Reading a nanobody interface on an SgcJ/EcaC family oxidoreductase

The target is an SgcJ/EcaC family oxidoreductase from Actinomycetes, or possibly one domain of it.

Target sequence: MTALHASTPESVLSLLGTALAEGRPDDAASLYEPDAVFFYAPGTAPKTGRDEIRSALADLVAIHPTMHNDVLRTVVVGDIATVVNAWRIDGTRPDGRPIAMSAVSTDVLRRRADDSWAILIDDPWGVSR

The binder is a nanobody of 122 residues, starting from this sequence: EVQLVESGGGLVQPGGSLTLSCAASGSDIDFMSMAWYRQAPGKKRELVAGITKAGSTKYMDSVKGRFTISRDNAKNSVYLQMNSLRAEDTAVYYCAAEFLGDSLREGDMDYWGQGTLVTVSS

Here is the predicted structure of the unmutated complex.
């Protein structure tokens, strides 16, 4: 497994989208910090830690997702960034029927010691409800 | 707010039938695997029937052939048809949902209803 290196906060999202589209949940999980939280299901307690987050990402991979991102705002202060992103995922259920989800996320990213960026807080539903 | 609301519970004689309904709101069940669990007094909560996003079903052994789980994504609802009811089926029945996953394991259920009581009196 080749380690992913996101040179900007926004590039984390594009690398995530590519890993999901290519069926690579371990690569997708590598974009999260070990102490990350992921508000995967709307309105529920977040997934925490790499094992839970990897499991959630594998479930997402199973719908064969294509992620579309429209980054609305990025703010960087030192080693912390916030990103507001209008995302859409188009996918396919196992029976072949389409599935589509969209929302506006609020994400917090942290710069690692190797100067790559990674997700600390992933809140896909964070702007609404 | 995602909510699951069960209905259709009640008192029924052995050999009778009931249909339980679970109405979801706040999100589309298209994104979810759905399940019915039950808990009798003094017992652990147990999976009765589950149905994945694609419609594959799973049943506990003691209800196979008697119960049928179904989903109607257009009505955002899931159902449990219970036939040939027995005293052992007396329990509170809970609707549960798992976002995007198809494991149908209790620990992977993201949403739970409040439950509806089914009493099978002998």
């Amino acid at each position: 497994m080749t380690a992913l290196h996101a040179s900007t906060p926004e590039s984390v999202l594009s690398l995530l989208g590519t890993a999901l589209a290519e069926g690579r949940p371990d690569d997708a999980a590598s974009l999260y910090e070990p102490d990350a939280v992921f508000f995967y299901a709307p309105g529920t307690a977040p997934k925490t830690g790499r094992d839970e987050i990897r499991s959630a990402l594998a479930d997402l991979v199973a719908i064969h997702p294509t992620m579309h991102n429209d980054v609305l705002r990025t703010v960087v202060v030192g080693d912390i960034a916030t990103v507001v992103n209008a995302w859409r995922i188009d996918g396919t259920r196992p029976d072949g029927r389409p599935i589509a989800m969209s929302a506006v996320s609020t994400d917090v990213l942290r710069r690692r010691a190797d100067d790559s960026w990674a997700i600390l807080i992933d809140d896909p539903w964070g702007v609404s409800r | 707010e995602v909510q699951l609301v069960e209905s259709g519970g009640g008192l029924v004689q052995p050999g009778g039938s009931l249909t339980l309904s679970c109405a979801a709101s706040g999100s589309d069940i298209d994104f979810m695997s759905m399940a019915w669990y039950r808990q009798a007094p003094g017992k652990k909560r147990e999976l009765v029937a589950g149905i994945t996003k694609a419609g594959s079903t799973k049943y506990m052994d003691s209800v196979k052939g008697r119960f049928t789980i179904s989903r109607d994504n257009a009505k955002n609802s899931v159902y449990l048809q219970m036939n040939s009811l027995r005293a052992e089926d007396t329990a509170v029945y809970y609707c549960a949902a798992e976002f995007l996953g198809d494991s149908l394991r209790e620990g992977d259920m993201d949403y739970w209803g409040q439950g509806t009581l089914v009493t099978v009196s002998s």

The site on the target spans helix residues D59 and I63, strand residues R93, R97, I99, A100 and M101, and loop residues Y40, A41, P42, T44, K47, P94, D95 and W125. Numbering runs sequentially along each chain and follows no antibody scheme. Every structure and effect described here comes from computer prediction, not measurement.

Each mutant is made from, and compared with, the best design so far, called the current lead. At first that is the starting sequence.

The binder's G55, in CDR2, has no lasting contact with the target. Is G55Y a good or a bad idea for binding? Neither, really: predicted binding holds about steady. The tyrosine lies against target R97, and binder A54 meets target D95, but the added contacts bring no clear benefit. The change is not kept.

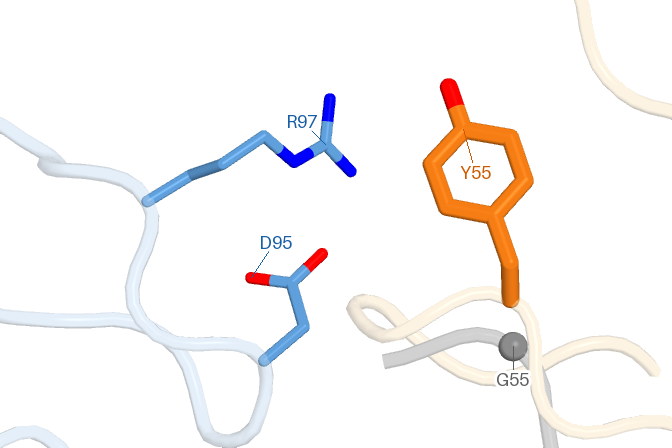
G55Y is shown with the old residue in gray, the new side chain in orange, and target D95 and R97 in blue. Each close-up shows one of several predicted models, with close polar atoms joined by dashes; the discussion ignores those that don't recur across predictions.

Binder A54 in CDR2 grazes target R93, P94 and D95, while L100 in CDR3 rests against target Y40 and M101. Should a mutant with A54W and L100R bind worse than the current lead? Yes, it is predicted to, and it is dropped. No reliable pose emerges. A charge in a hydrophobic patch or a bulky ring beside the target's loop could each be responsible.

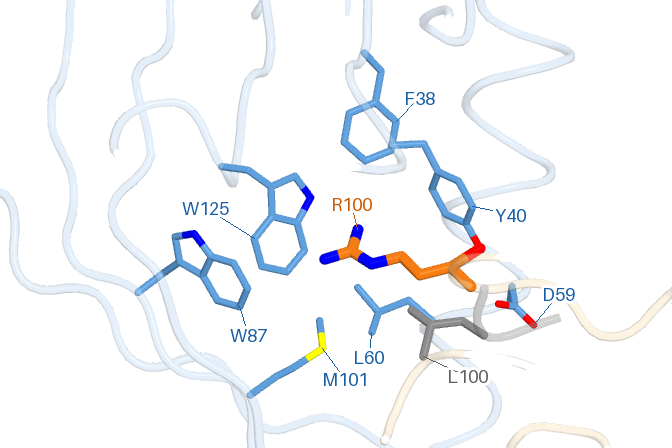
L100R is shown among target residues including Y40, D59, L60, M101 and W125.

In CDR1, binder F31 leans on target I99 and M101. Does F31I enhance binding? Yes, predicted binding is enhanced, and this mutant becomes the current lead. The isoleucine touches only target I99, while binder Y111 gains packing against target P42. The smaller side chain may let the binder settle differently, though the contacts do not clearly explain the gain.

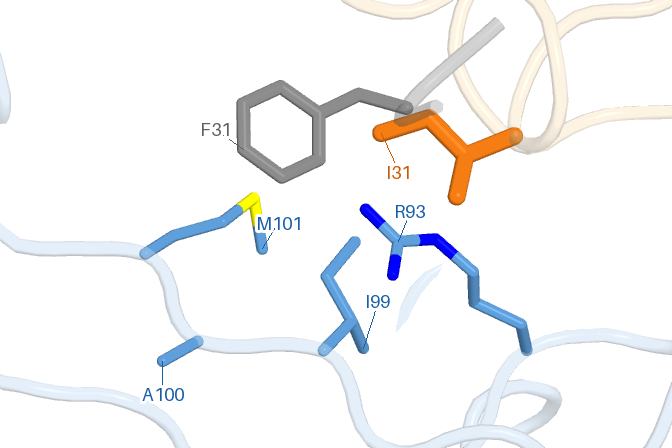
F31I is shown beside target R93, I99, A100 and M101.

In CDR2, binder K53 now sits against target P94, and G55 still has no steady partner. What is the outcome of K53F together with G55Y? A predicted improvement, and both changes carry forward. F53 nestles among target I63, R93, P94 and I99, with backbone hydrogen bonds to R93 and R97. Binder Y55 lies along target R97, although binder D110 loses its salt bridge to target K47. Since G55Y alone makes little difference, the phenylalanine filling a largely nonpolar hollow is the likelier cause, perhaps with the tyrosine's help.

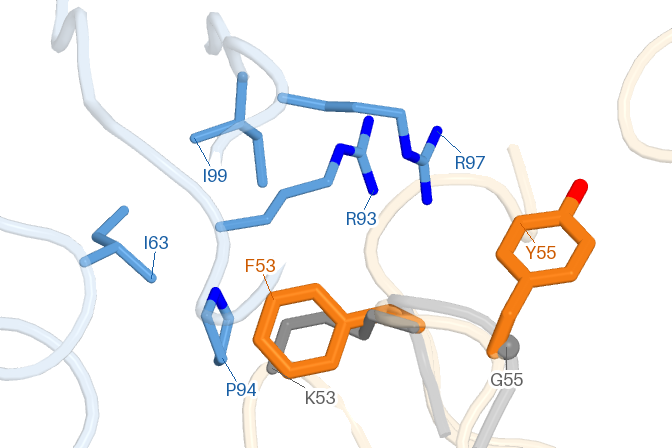
K53F and G55Y are shown with target I63, R93, P94, R97 and I99, the old binder overlaid on the new pose.

In CDR3, binder L100 contacts target Y40 and M101, and binder D110 touches target A41. How does predicted affinity move with L100I and D110T? It falls sharply, so the pair is set aside. I100 keeps the leucine's partners, T110 shifts to target T44, and binder I31 loses touch with target M101. Removing a negative charge near target K47 is a plausible cause, but this mutant cannot separate the two changes.

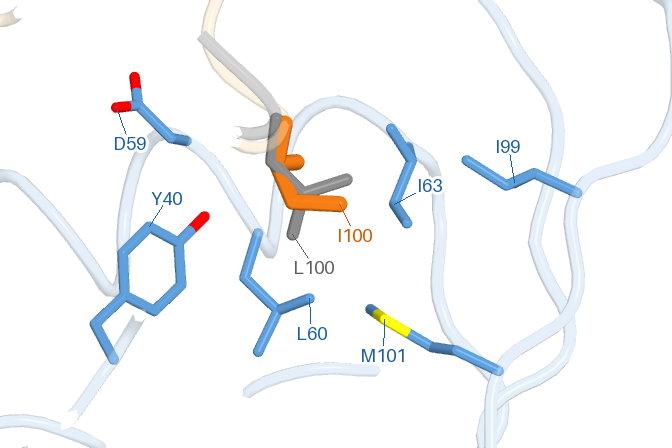
L100I is shown with target Y40, D59, L60, I63, I99 and M101.

Binder F53 occupies the hollow formed by target I63, R93, P94 and I99. Is F53E a good or a bad idea? A bad one by the prediction: binding drops steeply, no dependable pose is found, and F53 stays. Although target arginines are close by, this spot appears to need nonpolar bulk more than a complementary charge.

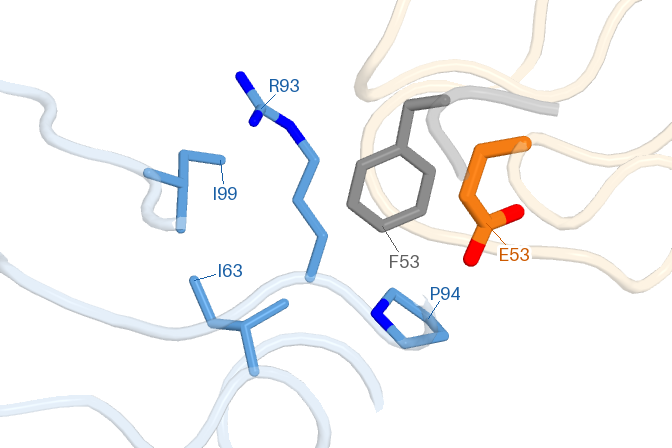
F53E is shown with target I63, R93, P94 and I99.

Binder E98 in CDR3 has no stable contact, though it lies near target D59 in the starting design, and binder L100 still meets target Y40 and M101. Should E98K with L100I bind worse than the current lead? No, it should bind better according to the prediction, and both changes are kept. K98 forms a salt bridge with target D59. I100 touches target I63 and M101 and makes a backbone hydrogen bond to target Y40. Salt bridges also link binder D30 to target R97 and binder D110 to target K47. Turning a like charge into an opposite one probably helps, although the isoleucine may share the credit.

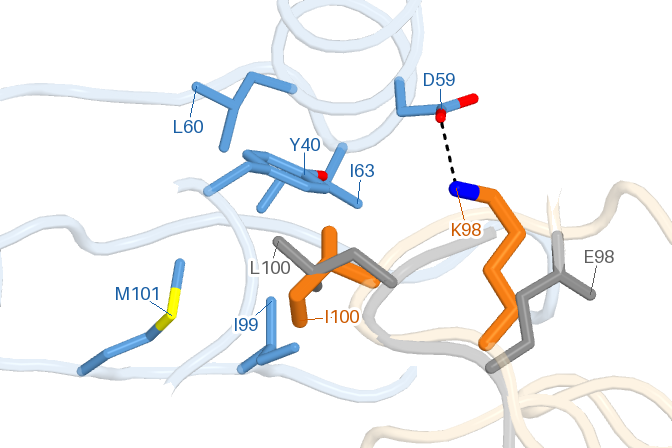
L100I and E98K are shown with target Y40, D59, L60, I63, I99 and M101.

Binder A54 now rests on target P94 and D95, while binder D110 touches target A41 and pairs with K47. Is binding enhanced by A54G with D110F? No, predicted binding is greatly diminished, and neither change is kept. G54 only skims the loop. F110 spreads over target Y40, A41, T44 and K47 but cannot form a salt bridge, and binder F53 and I100 lose backbone hydrogen bonds. The missing charge and a looser CDR2 may both contribute.

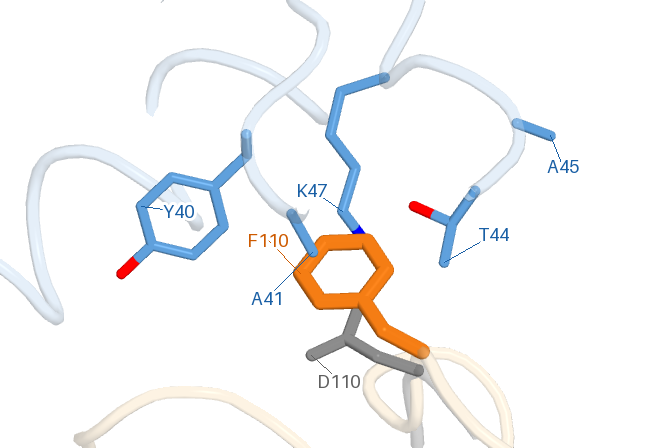
D110F is shown with target Y40, A41, T44, A45 and K47.

Binder I31 contacts only target I99. What comes of I31F, which restores the starting residue? An improvement in predicted binding, making this the current lead. The ring reaches both I99 and M101 on the target, and backbone hydrogen bonds form from binder F53 to target R93 and from binder D110 to target T44. The opposite swap is favored in the starting design, so the preference here seems to depend on the changes since made in CDR2 and CDR3.

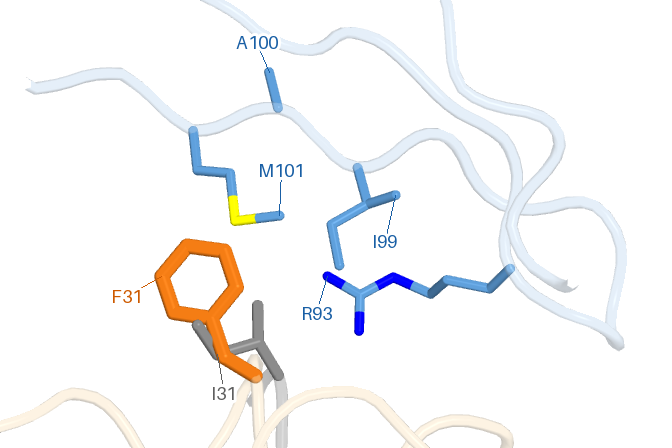
I31F is shown beside target R93, I99, A100 and M101.

Binder D110 now touches target A41, makes a backbone hydrogen bond to T44 and bridges to K47. What happens to predicted affinity with D110Y alone? It falls a long way, and the aspartate stays. The tyrosine covers target Y40, A41, T44 and K47, but both polar links vanish, and binder I100 loses its hold on target Y40 and I63. Extra packing apparently cannot replace the charge pair, and the ring may unsettle the rest of CDR3.

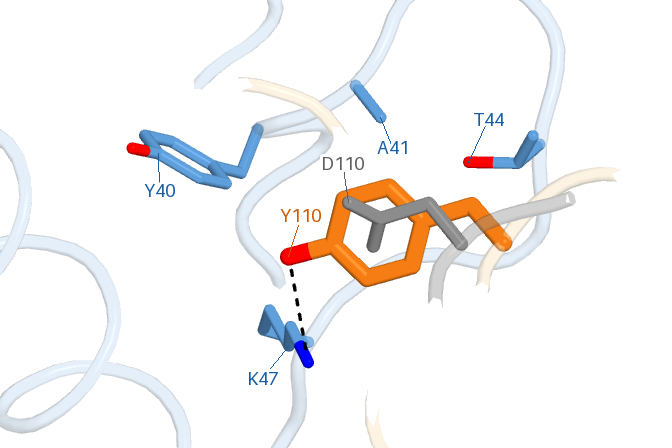
D110Y is shown with target Y40, A41, T44 and K47.

In CDR1, binder D30 holds target R93 through a salt bridge and a backbone hydrogen bond. In CDR3, binder F99 lies among target Y40, A41, P42, M101 and W125. Is D30Q with F99V a good or a bad idea? A bad one, as computed binding drops heavily, and the pair is discarded. There is no trustworthy pose to inspect. Valine is probably too small to fill the ring's place, but the lost charge could matter too.

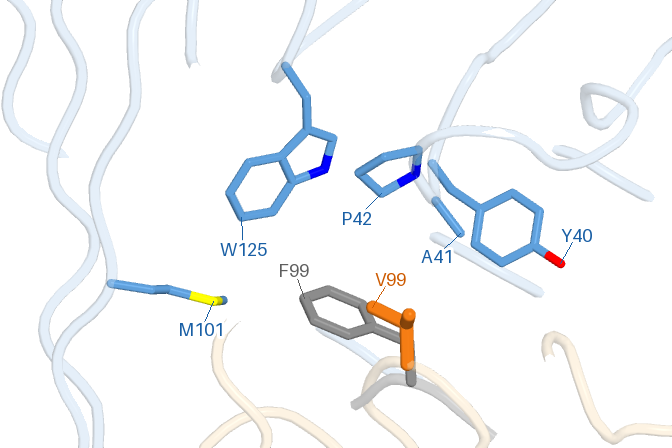
F99V is shown with target Y40, A41, P42, M101 and W125.

Binder D30 and D110 pair with target R93 and K47, respectively. Should D30S with D110R bind worse than the current lead? Yes, it is expected to bind far worse, and it goes no further. The pose is too uncertain to read. Neither new side chain can make the old salt bridge, and the arginine would plausibly repel target K47.

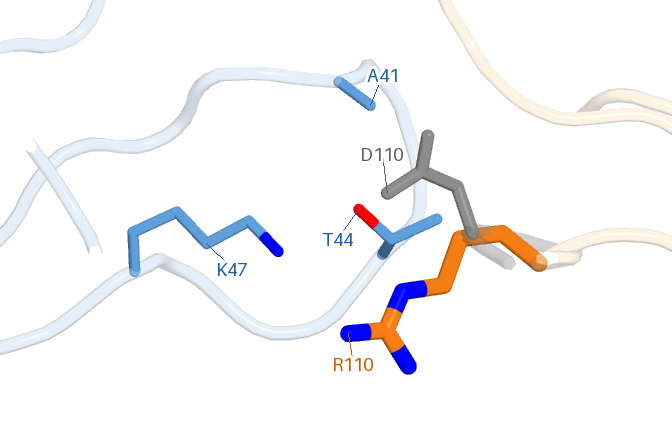
D110R is shown with target A41, T44 and K47.

Binder F53 fits against target I63, P94 and I99, and binder K98 pairs with target D59. Do F53Y and K98I together enhance binding? No, modelled binding is diminished, so the current lead stands. Y53 stays in the hollow but loses target I99 and the backbone hydrogen bond to target R93, while I98 hardly reaches target D59. The added hydroxyl, the missing salt bridge or both could explain the decline.

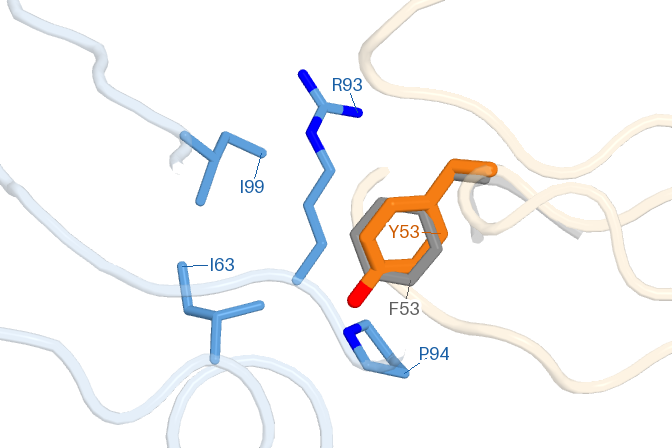
F53Y is shown with target I63, R93, P94 and I99.

Binder G101 in CDR3 just brushes target D59, and binder D110 engages target A41, T44 and K47. What is the outcome of G101A with D110S? A reduction in predicted binding, and neither change carries forward. The alanine settles against target D59, but the serine only grazes target A41 and T44. The lost salt bridge is again a likely cause, though the alanine's own effect is unknown.

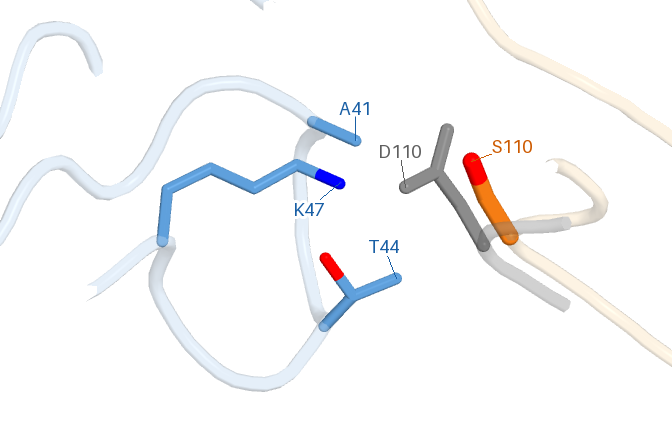
D110S is shown with target A41, T44 and K47.

Besides its nonpolar contacts, binder F53 makes backbone hydrogen bonds to target R93 and R97. How does predicted affinity respond to F53K, a return to the starting residue? It falls steeply, and F53 is retained. The lysine makes only glancing contact with target I63, R93 and R97, and binder F99 and I100 lose contacts as well. This single change suggests that the ring helps seat CDR3 along with its own loop.

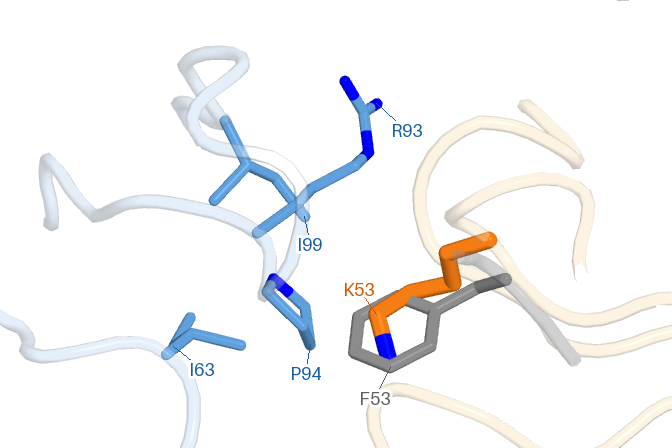
F53K is shown with target I63, R93, P94 and I99.

The best design overall differs from the start by K53F, G55Y, E98K and L100I. It is predicted to bind far better than the start, and its interface is modelled with confidence.

Its sequence: EVQLVESGGGLVQPGGSLTLSCAASGSDIDFMSMAWYRQAPGKKRELVAGITFAYSTKYMDSVKGRFTISRDNAKNSVYLQMNSLRAEDTAVYYCAAKFIGDSLREGDMDYWGQGTLVTVSS

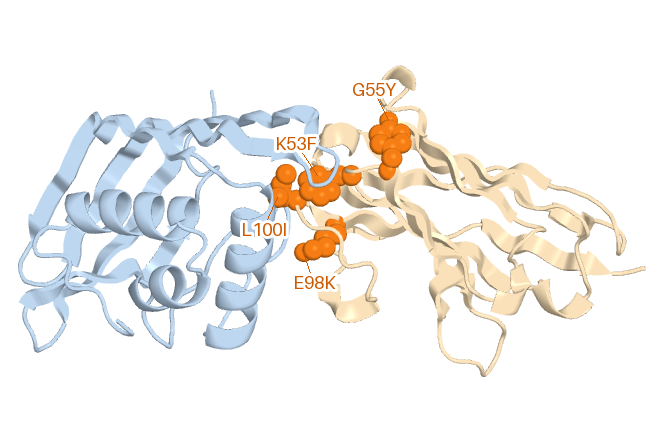
The whole final complex is shown with the target in pale blue, the binder in pale orange, and the side chains that differ from the start as orange spheres.

Against this target, the predictions favor a hydrophobic center bordered by matched charges. The clearest preferences, each backed by single changes, are phenylalanine at binder position 53, against target I63, P94 and I99, and aspartate at binder position 110, beside target K47. Support for other positions comes from paired changes and is less certain. It points to an aromatic ring at binder 99 near target Y40 and W125, a branched nonpolar side chain at binder 100, lysine at binder 98 facing target D59, aspartate at binder 30 facing target R93, and alanine at binder 54. Binder position 31 takes phenylalanine or isoleucine depending on the rest of the interface, and tyrosine at 55 adds little alone.

The predictions disfavor a charge of either sign at binder position 53, and every mutant that replaces binder D110 fares worse, even when the new side chain touches more of the target.